# Reshaping a minibinder against a cyanobacterial DUF4326 protein

A tyrosine sits in a helix near the start of the target, a DUF4326 domain-containing protein from Cyanophyceae. Nearby loops offer phenylalanines, basic side chains and backbone groups that can form hydrogen bonds.

Target sequence: MMKVLNGYVSGFGQEVGIYIGRAGKGKAGSVLANPFHIGKDGNRSEVIAKYRVWLWKKMQEKDPQVLTELRRIHAEQANVICFCSPQPCHGDVVLKAAKWLAEQ

Starting minibinder, 92 residues: GKSKLDEFEDYLKKIYGDDKDVMKLGKEFKKILKEDKELRNKLLKVEDHESLAKVIQENPDKQPVFILIGNVSEDNDDFLDKELKEMVKELQ

Modelled complex:
């Protein structure tokens, strides 16, 4: 419950969860997708740190699509799905943000 | 002359070079492609996350390597359709 799942491991399109990854062939991207790329924007740790700041700003700006998705994740107690877990990724940041937002 | 597989290794080094796990998995991928013809033929059919997921599910002992390949495809839009296939074709 409220875990980061890898779409390759949990069965693509069969696992119950909210997709938080980028757009791809035949798959719409999430507004929670990480806009920072490893290499271009730093190493994995630096990219996750940039994502944390980026998401915080979206929440402070009260971005309606971002807030709606974060509230939905918490209300449904949903897992989030990406393609970078189990390596550390933006999914960990998303879950913490969803929990924080629900306490406000 | 540089082979497509060497170009991919250079790419990993340029983009992910400070990540020891990525570099290790990249070397394992290169070895797998050279040694496993049946898997190379399956990889020619991969076009998206769904088809890659099938390869991963069928090859659980190689899961971390193919998850790396999925991660690369997130940062490189043409990877599954073009670069992976070029690497496989070069080894055929």
């Amino acid at each position: 419950m409220m875990k980061v799942l890898n779409g390759y491991v949990s069965g693509f399109g069969q696992e119950v969860g909210i997709y938080i990854g980028r757009a791809g062939k035949g798959k719409a991207g999430s507004v929670l997708a990480n806009p920072f790329h490893i290499g271009k924007d730093g190493n994995r740790s630096e990219v996750i740190a940039k994502y944390r700041v980026w998401l915080w700003k979206k929440m402070q700006e009260k971005d309606p699509q971002v807030l709606t998705e974060l509230r939905r994740i918490h209300a449904e107690q949903a897992n989030v799905i990406c393609f970078c877990s189990p390596q550390p990724c933006h999914g960990d940041v998303v879950l913490k943000a969803a929990k924080w937002l629900a306490e406000q | 002359g540089k082979s497509k597989l060497d170009e991919f290794e250079d790419y990993l080094k340029k983009i992910y070079g400070d990540d020891k796990d990525v570099m290790k998995l990249g070397k394992e991928f290169k070895k797998i492609l050279k040694e496993d013809k049946e898997l190379r033929n399956k990889l020619l059919k991969v076009e998206d996350h769904e088809s890659l997921a099938k390869v991963i599910q069928e090859n659980p002992d190689k899961q971390p390597v193919f998850i790396l390949i999925g991660n690369v495809s997130e940062d490189n839009d043409d990877f599954l359709d073009k670069e992976l296939k070029e690497m496989v074709k070069e080894l055929q």

Every structure and binding effect described here is computed rather than measured, however plausible it looks. The starting design, which has no reliably predicted placement on the target, is the first running best. Each step makes substitutions in the running best and is compared with it.

## Step 1: L52I and I56G

With L52I and I56G, both in the binder's fourth helix, the design ranks lower. Neither it nor the starting design docks convincingly, so no contacts explain the difference. The starting sequence stays.

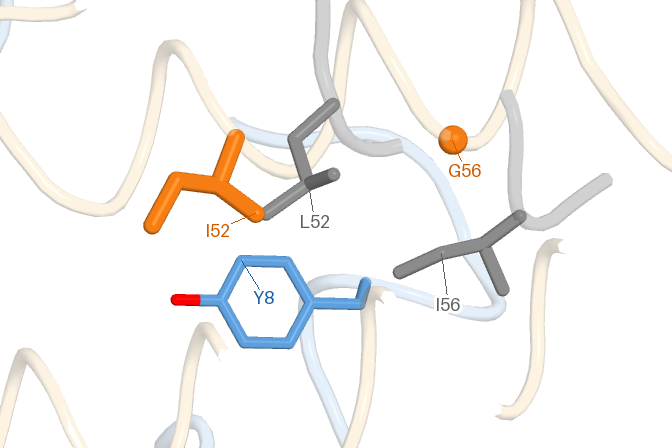
L52I and I56G near the target's Tyr8, with old side chains in gray, new ones in orange and target residues in blue. The close-ups each come from a single predicted structure, whose polar contacts are dashed; the text goes by what most predictions agree on, which may be fewer bonds.

## Step 2: D21N, L52I and N59Y

Combining D21N, L52I and N59Y improves predicted binding. A defined pose appears, in which the binder's Ile52 rests against the target's Tyr8, a natural pairing of a branched hydrocarbon with an aromatic ring. Asn21, in the second helix, grazes the target's Gln87, while Tyr59, in a loop, makes no lasting contact. No single substitution can take the credit, and all three enter the running best.

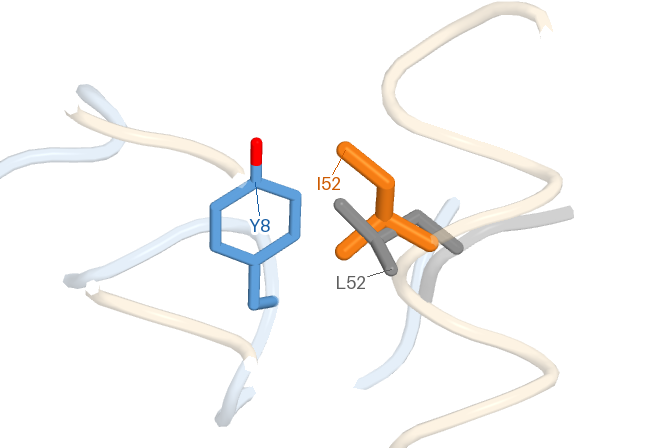
L52I beside the target's Tyr8.

## Step 3: L33I and I56G

The variant with L33I and I56G is predicted to bind much more weakly and loses its defined pose. The binder's Leu33, in the second helix, had no stable contact with the target, whereas Ile56 lay against the target's Tyr8. Glycine removes that side chain, but the change at 33 could also disturb the binder's own fold. Neither is kept.

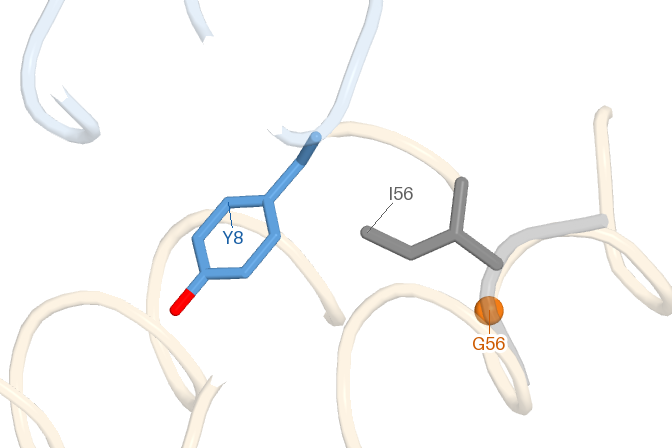
I56G near the target's Tyr8, with the variant laid onto the earlier design's pose.

## Step 4: N41K, V55I and I56G

N41K, V55I and I56G together rank far lower. Again no reliable pose remains. Of the binder residues replaced, only Ile56 made steady contact, with the target's Tyr8. This version of the binder may depend on that packing, although glycine has not been tried alone. The step 2 design stands.

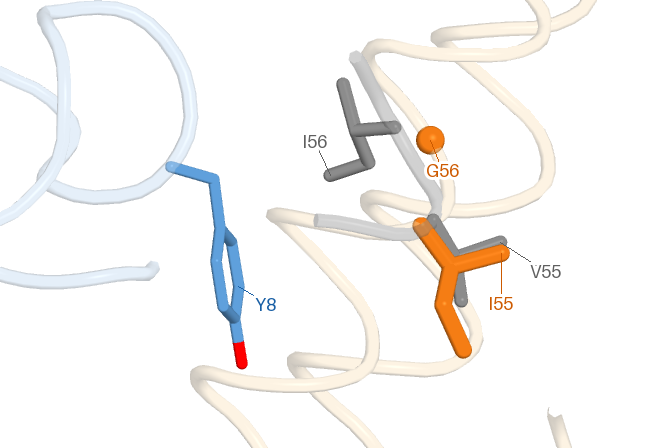
I56G and V55I near the target's Tyr8, with the variant superimposed on the earlier design's pose.

## Step 5: E47Q and E74F

Predicted binding is sharply reduced by E47Q and E74F. The binder's loop residue Glu47 had only brushed the target's Lys25, while Glu74, in the fifth helix, formed a backbone hydrogen bond with the target's Arg22. The variant cannot be placed with confidence. Removing acids near basic residues, or adding a bulky ring, could be responsible, and both substitutions are dropped.

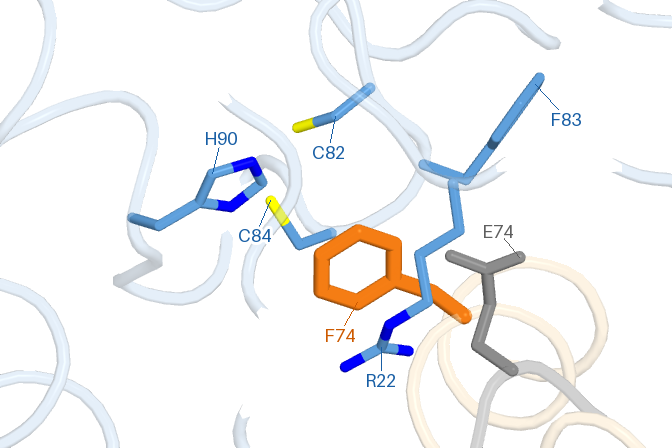
E74F among the target's Arg22, Cys82, Phe83, Cys84 and His90.

## Step 6: E28K and N41K

With E28K and N41K, the design is predicted to bind much more tightly. Neither position, in the binder's second and third helices, touches the target steadily before or after, so the effect appears indirect.

Elsewhere, the binder's Asp19 gains a salt bridge to the target's Arg44, its Val22 settles against Gln87, and its His49 makes a backbone-to-backbone hydrogen bond with Lys25. The binder's Ile67 leaves the target's Tyr8. The added positive charge may favor a slightly different fold or placement. Both lysines are carried forward.

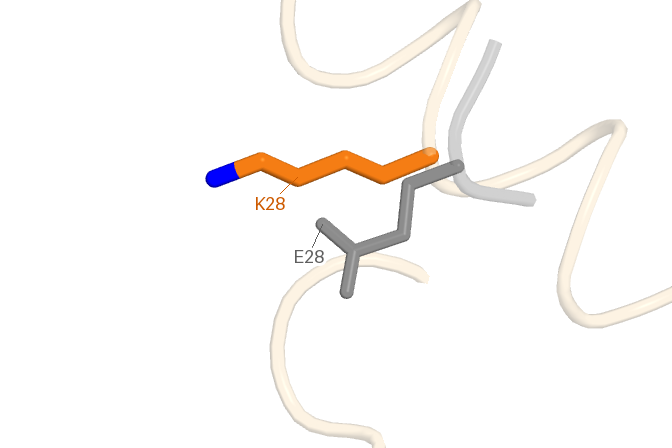
E28K, with the old binder laid onto the new pose and no target residue close enough to draw.

## Step 7: D75G and L80D

The pair D75G and L80D ranks much lower. The binder's Asp75, in the fifth helix, lay against the target's His37 and Ile38 and hydrogen-bonded to the Ile38 backbone, but glycine only skims this loop. Leu80, in a binder loop, packed on the target's Lys25, which Asp80 hardly reaches despite its opposite charge.

The binder's Ile15 and Tyr16 also lose hold of the target's Ile38. New contacts along the fourth helix apparently cannot compensate, and the variant is discarded.

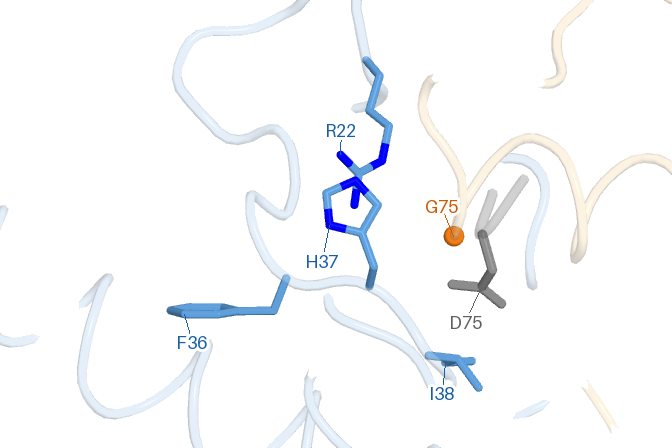
D75G beside the target's Arg22, Phe36, His37 and Ile38.

## Step 8: E50D and I56G

E50D with I56G is predicted to bind better. In the binder's fourth helix, Glu50 had just touched the target's Phe12, while the shorter Asp50 forms a salt bridge with Lys27. Gly56 gives up most of isoleucine's contact with the target's Tyr8 and Val9, and the binder's Ile67 also leaves Val9. However, the binder's Gln57 now hydrogen-bonds to the target's Phe12 backbone and rests on Gln14.

Glycine at 56 accompanied losses in earlier steps, so its effect seems to depend on the surrounding sequence. It may help here or merely be tolerated. Both substitutions join the running best.

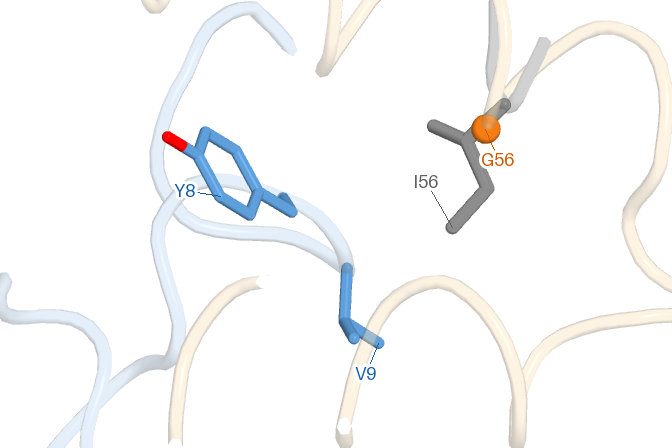
I56G next to the target's Tyr8 and Val9.

## Step 9: Y16F, D48I and D50E

Making Y16F, D48I and D50E greatly reduces predicted binding, leaving no dependable pose. The binder's Tyr16, in the first helix, had packed on the target's Ile38, its loop residue Asp48 on Lys25, and its Asp50 had paired with Lys27. Glutamate at 50 was compatible with a pose earlier, which casts some suspicion on the lost hydroxyl at 16 or the lost charge at 48. None is retained.

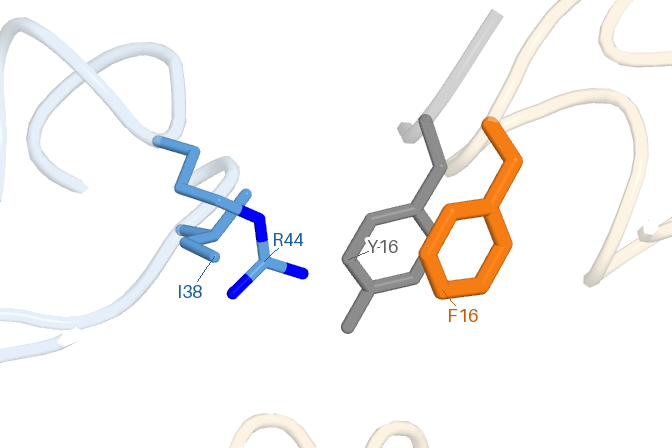
Y16F near the target's Ile38 and Arg44.

## Step 10: D50Y and D81I

A design carrying D50Y and D81I is predicted to bind far worse. The binder's Tyr50 lies against the target's Phe12 and Lys27 but cannot form aspartate's salt bridge. In a binder loop, Ile81 loses the salt bridge to the target's Lys25 and finds no steady replacement. The binder's His49 also loses its backbone bond to Lys25 and its packing on Lys27. These lysines seem to favor acidic partners, and both aspartates stay.

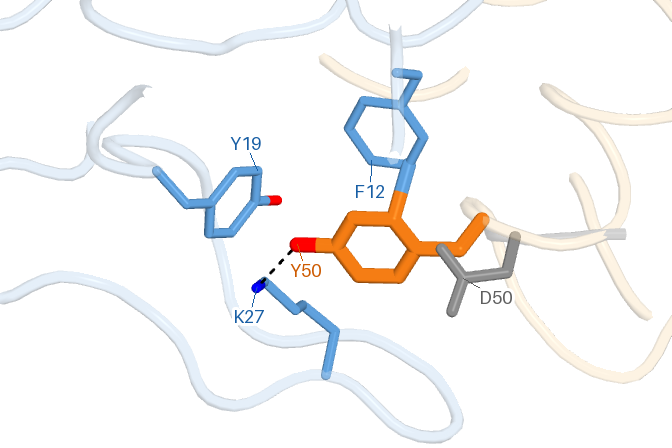
D50Y with the target's Phe12, Tyr19 and Lys27.

## Step 11: E47L and D77M

E47L and D77M send the design far down the ranking, and its placement becomes uncertain. Both binder loop residues were marginal, with Glu47 grazing the target's Lys25 and Asp77 its His37. Such light contacts do not explain the loss, though replacing acids with hydrophobic groups might alter the loops or the attraction to a basic surface. The running best is unchanged.

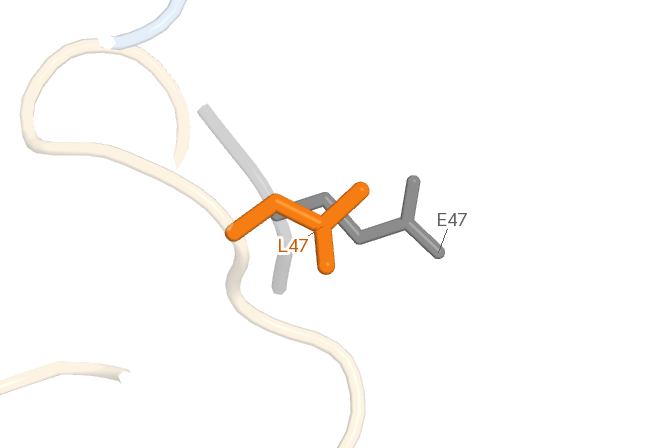
E47L, with the variant placed on the earlier design's pose and no target residue near enough to show.

## Step 12: N21S and I52F

After N21S and I52F, predicted binding is essentially unchanged. The binder's Ser21 brushes the target's Gln87 as asparagine did, and Phe52 takes over the packing on Tyr8, suggesting room for either hydrophobic shape. The binder's Gln57 shifts its hydrogen bonding from the target's Phe12 backbone to that of Val9 and Ser10. With no clear gain, Asn21 and Ile52 remain.

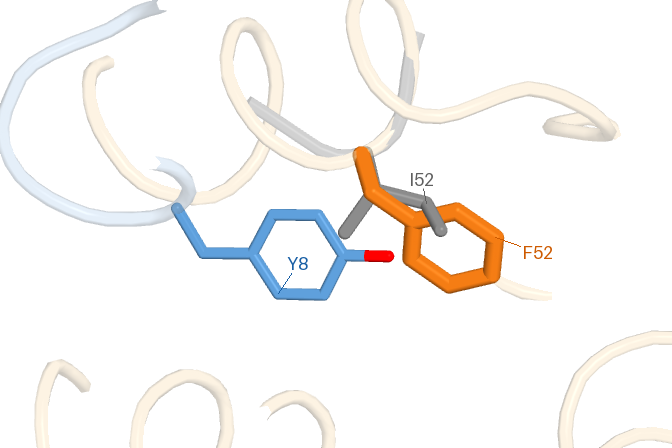
I52F against the target's Tyr8.

## Step 13: V22F and H49E

With V22F and H49E, the design is predicted to bind more weakly. The binder's Phe22 contacts the target's Gln87, as valine did. His49, in the fourth helix, had hydrogen-bonded to the target's Tyr8 while nestling among Tyr8, Phe12, Lys25, Lys27 and Phe83.

Glu49 keeps part of this packing, adds the target's Gly24 and bonds to the Lys25 backbone, but loses Phe12, Lys27 and the hydrogen bond to Tyr8. A polar ring may suit this partly aromatic pocket better than an acid. Neither change is adopted.

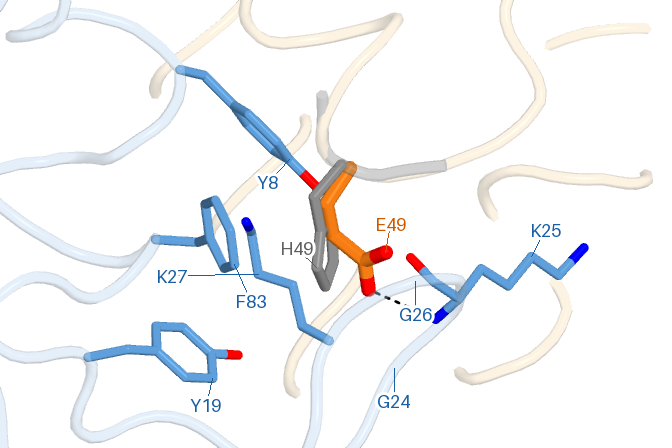
H49E amid the target's Tyr8, Tyr19, Gly24, Lys25, Gly26, Lys27 and Phe83.

## Step 14: I15L, H49L and N71E

Predicted binding is greatly reduced with I15L, H49L and N71E. The binder's Leu15 keeps the target's Gly39 but loses Ile38. Leu49 preserves histidine's packing and backbone bond, yet cannot hydrogen-bond to the target's Tyr8.

In the fifth helix, the binder's Asn71 had bonded to the target's Gln87 and to the backbone of Phe83, Cys84 and Ser85. Glu71 trades that network for a salt bridge with the target's Arg44. An amide both donates and accepts hydrogen bonds, so it probably fits this loop better than a carboxylate. The variant is set aside.

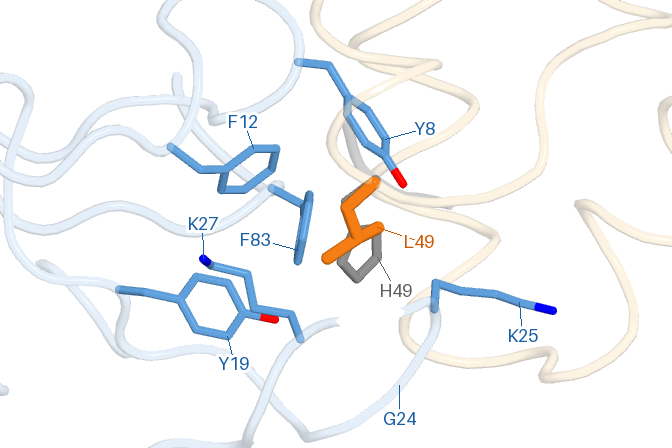
H49L surrounded by the target's Tyr8, Phe12, Tyr19, Gly24, Lys25, Lys27 and Phe83.

## Step 15: I15D, G56R and I67K

The combination of I15D, G56R and I67K ranks far lower. The binder's Asp15 loses the target's Ile38, and Lys67 contacts the target's Val9 instead of Pro86, where isoleucine sat. Arg56 gains packing and backbone hydrogen bonds at the target's Tyr8 and Val9, but the binder's Asp50 no longer pairs with Lys27. Putting charges where isoleucines met nonpolar partners may outweigh the arginine's gains. All three are dropped.

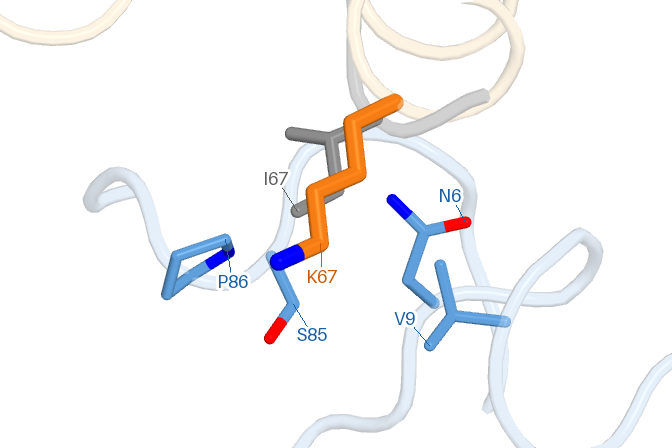
I67K near the target's Asn6, Val9, Ser85 and Pro86.

## Step 16: H49Y, A53M and S73Y

H49Y, A53M and S73Y yield a design predicted to bind much worse, with no trustworthy pose. All three enlarge binder side chains near the target's aromatic cluster: His49 sat within it, Ala53 rested on Phe12, and Ser73 lightly touched Tyr8 and Phe83. Crowding is a plausible cause, and none is kept.

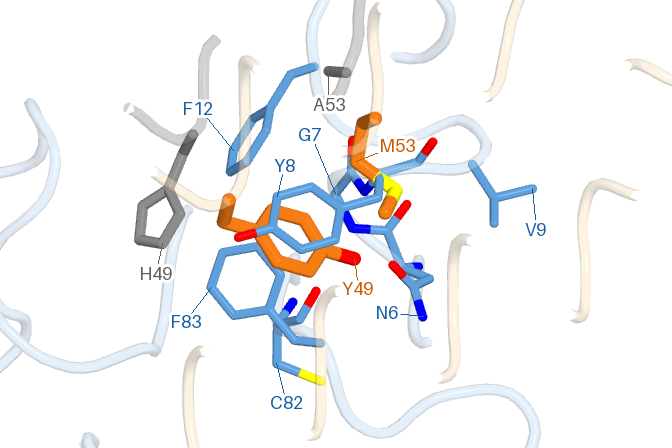
H49Y and A53M near the target's Tyr8, Phe12 and Phe83, with the variant overlaid on the earlier design's pose.

## The resulting design

The overall best is the step 8 design, carrying D21N, E28K, N41K, E50D, L52I, I56G and N59Y. It ranks far higher than the start and has a confidently modelled interface.

Final sequence: GKSKLDEFEDYLKKIYGDDKNVMKLGKKFKKILKEDKELRKKLLKVEDHDSIAKVGQEYPDKQPVFILIGNVSEDNDDFLDKELKEMVKELQ

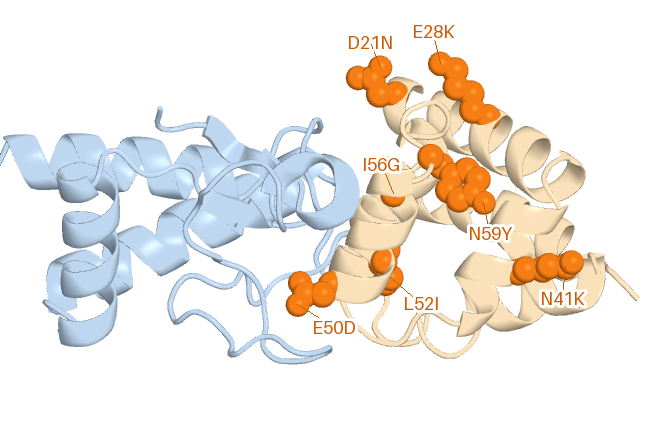
The final complex, with the target in pale blue, the binder in pale orange and side chains that differ from the start as orange spheres.

## What this target wants from a binder

Since every step combined substitutions, preferences at single positions are inferences. The predictions favor histidine at binder position 49, packed among the target's Tyr8, Phe12 and Phe83 and hydrogen-bonded to Tyr8. Around it they favor hydrophobic residues at 52 and 69 against Tyr8, and a small alanine at 53 against Phe12.

Along the target's loops, they favor binder Asn71 for the backbone from Phe83 to Ser85, Asp75 for the Ile38 backbone and Gln57 for the Phe12 backbone. The binder's Ile15 and Tyr16 cover the target's Ile38, and its Ile67 covers Pro86. Aspartates at binder positions 19, 50 and 81 pair with the target's Arg44, Lys27 and Lys25, respectively. The lysines at binder positions 28 and 41 are favored as a pair despite making no steady contact.

The predictions argue against stripping acids from the binder near the target's basic residues, placing charges at 15 and 67, replacing His49 or Asn71, and enlarging several side chains at once around the aromatic cluster.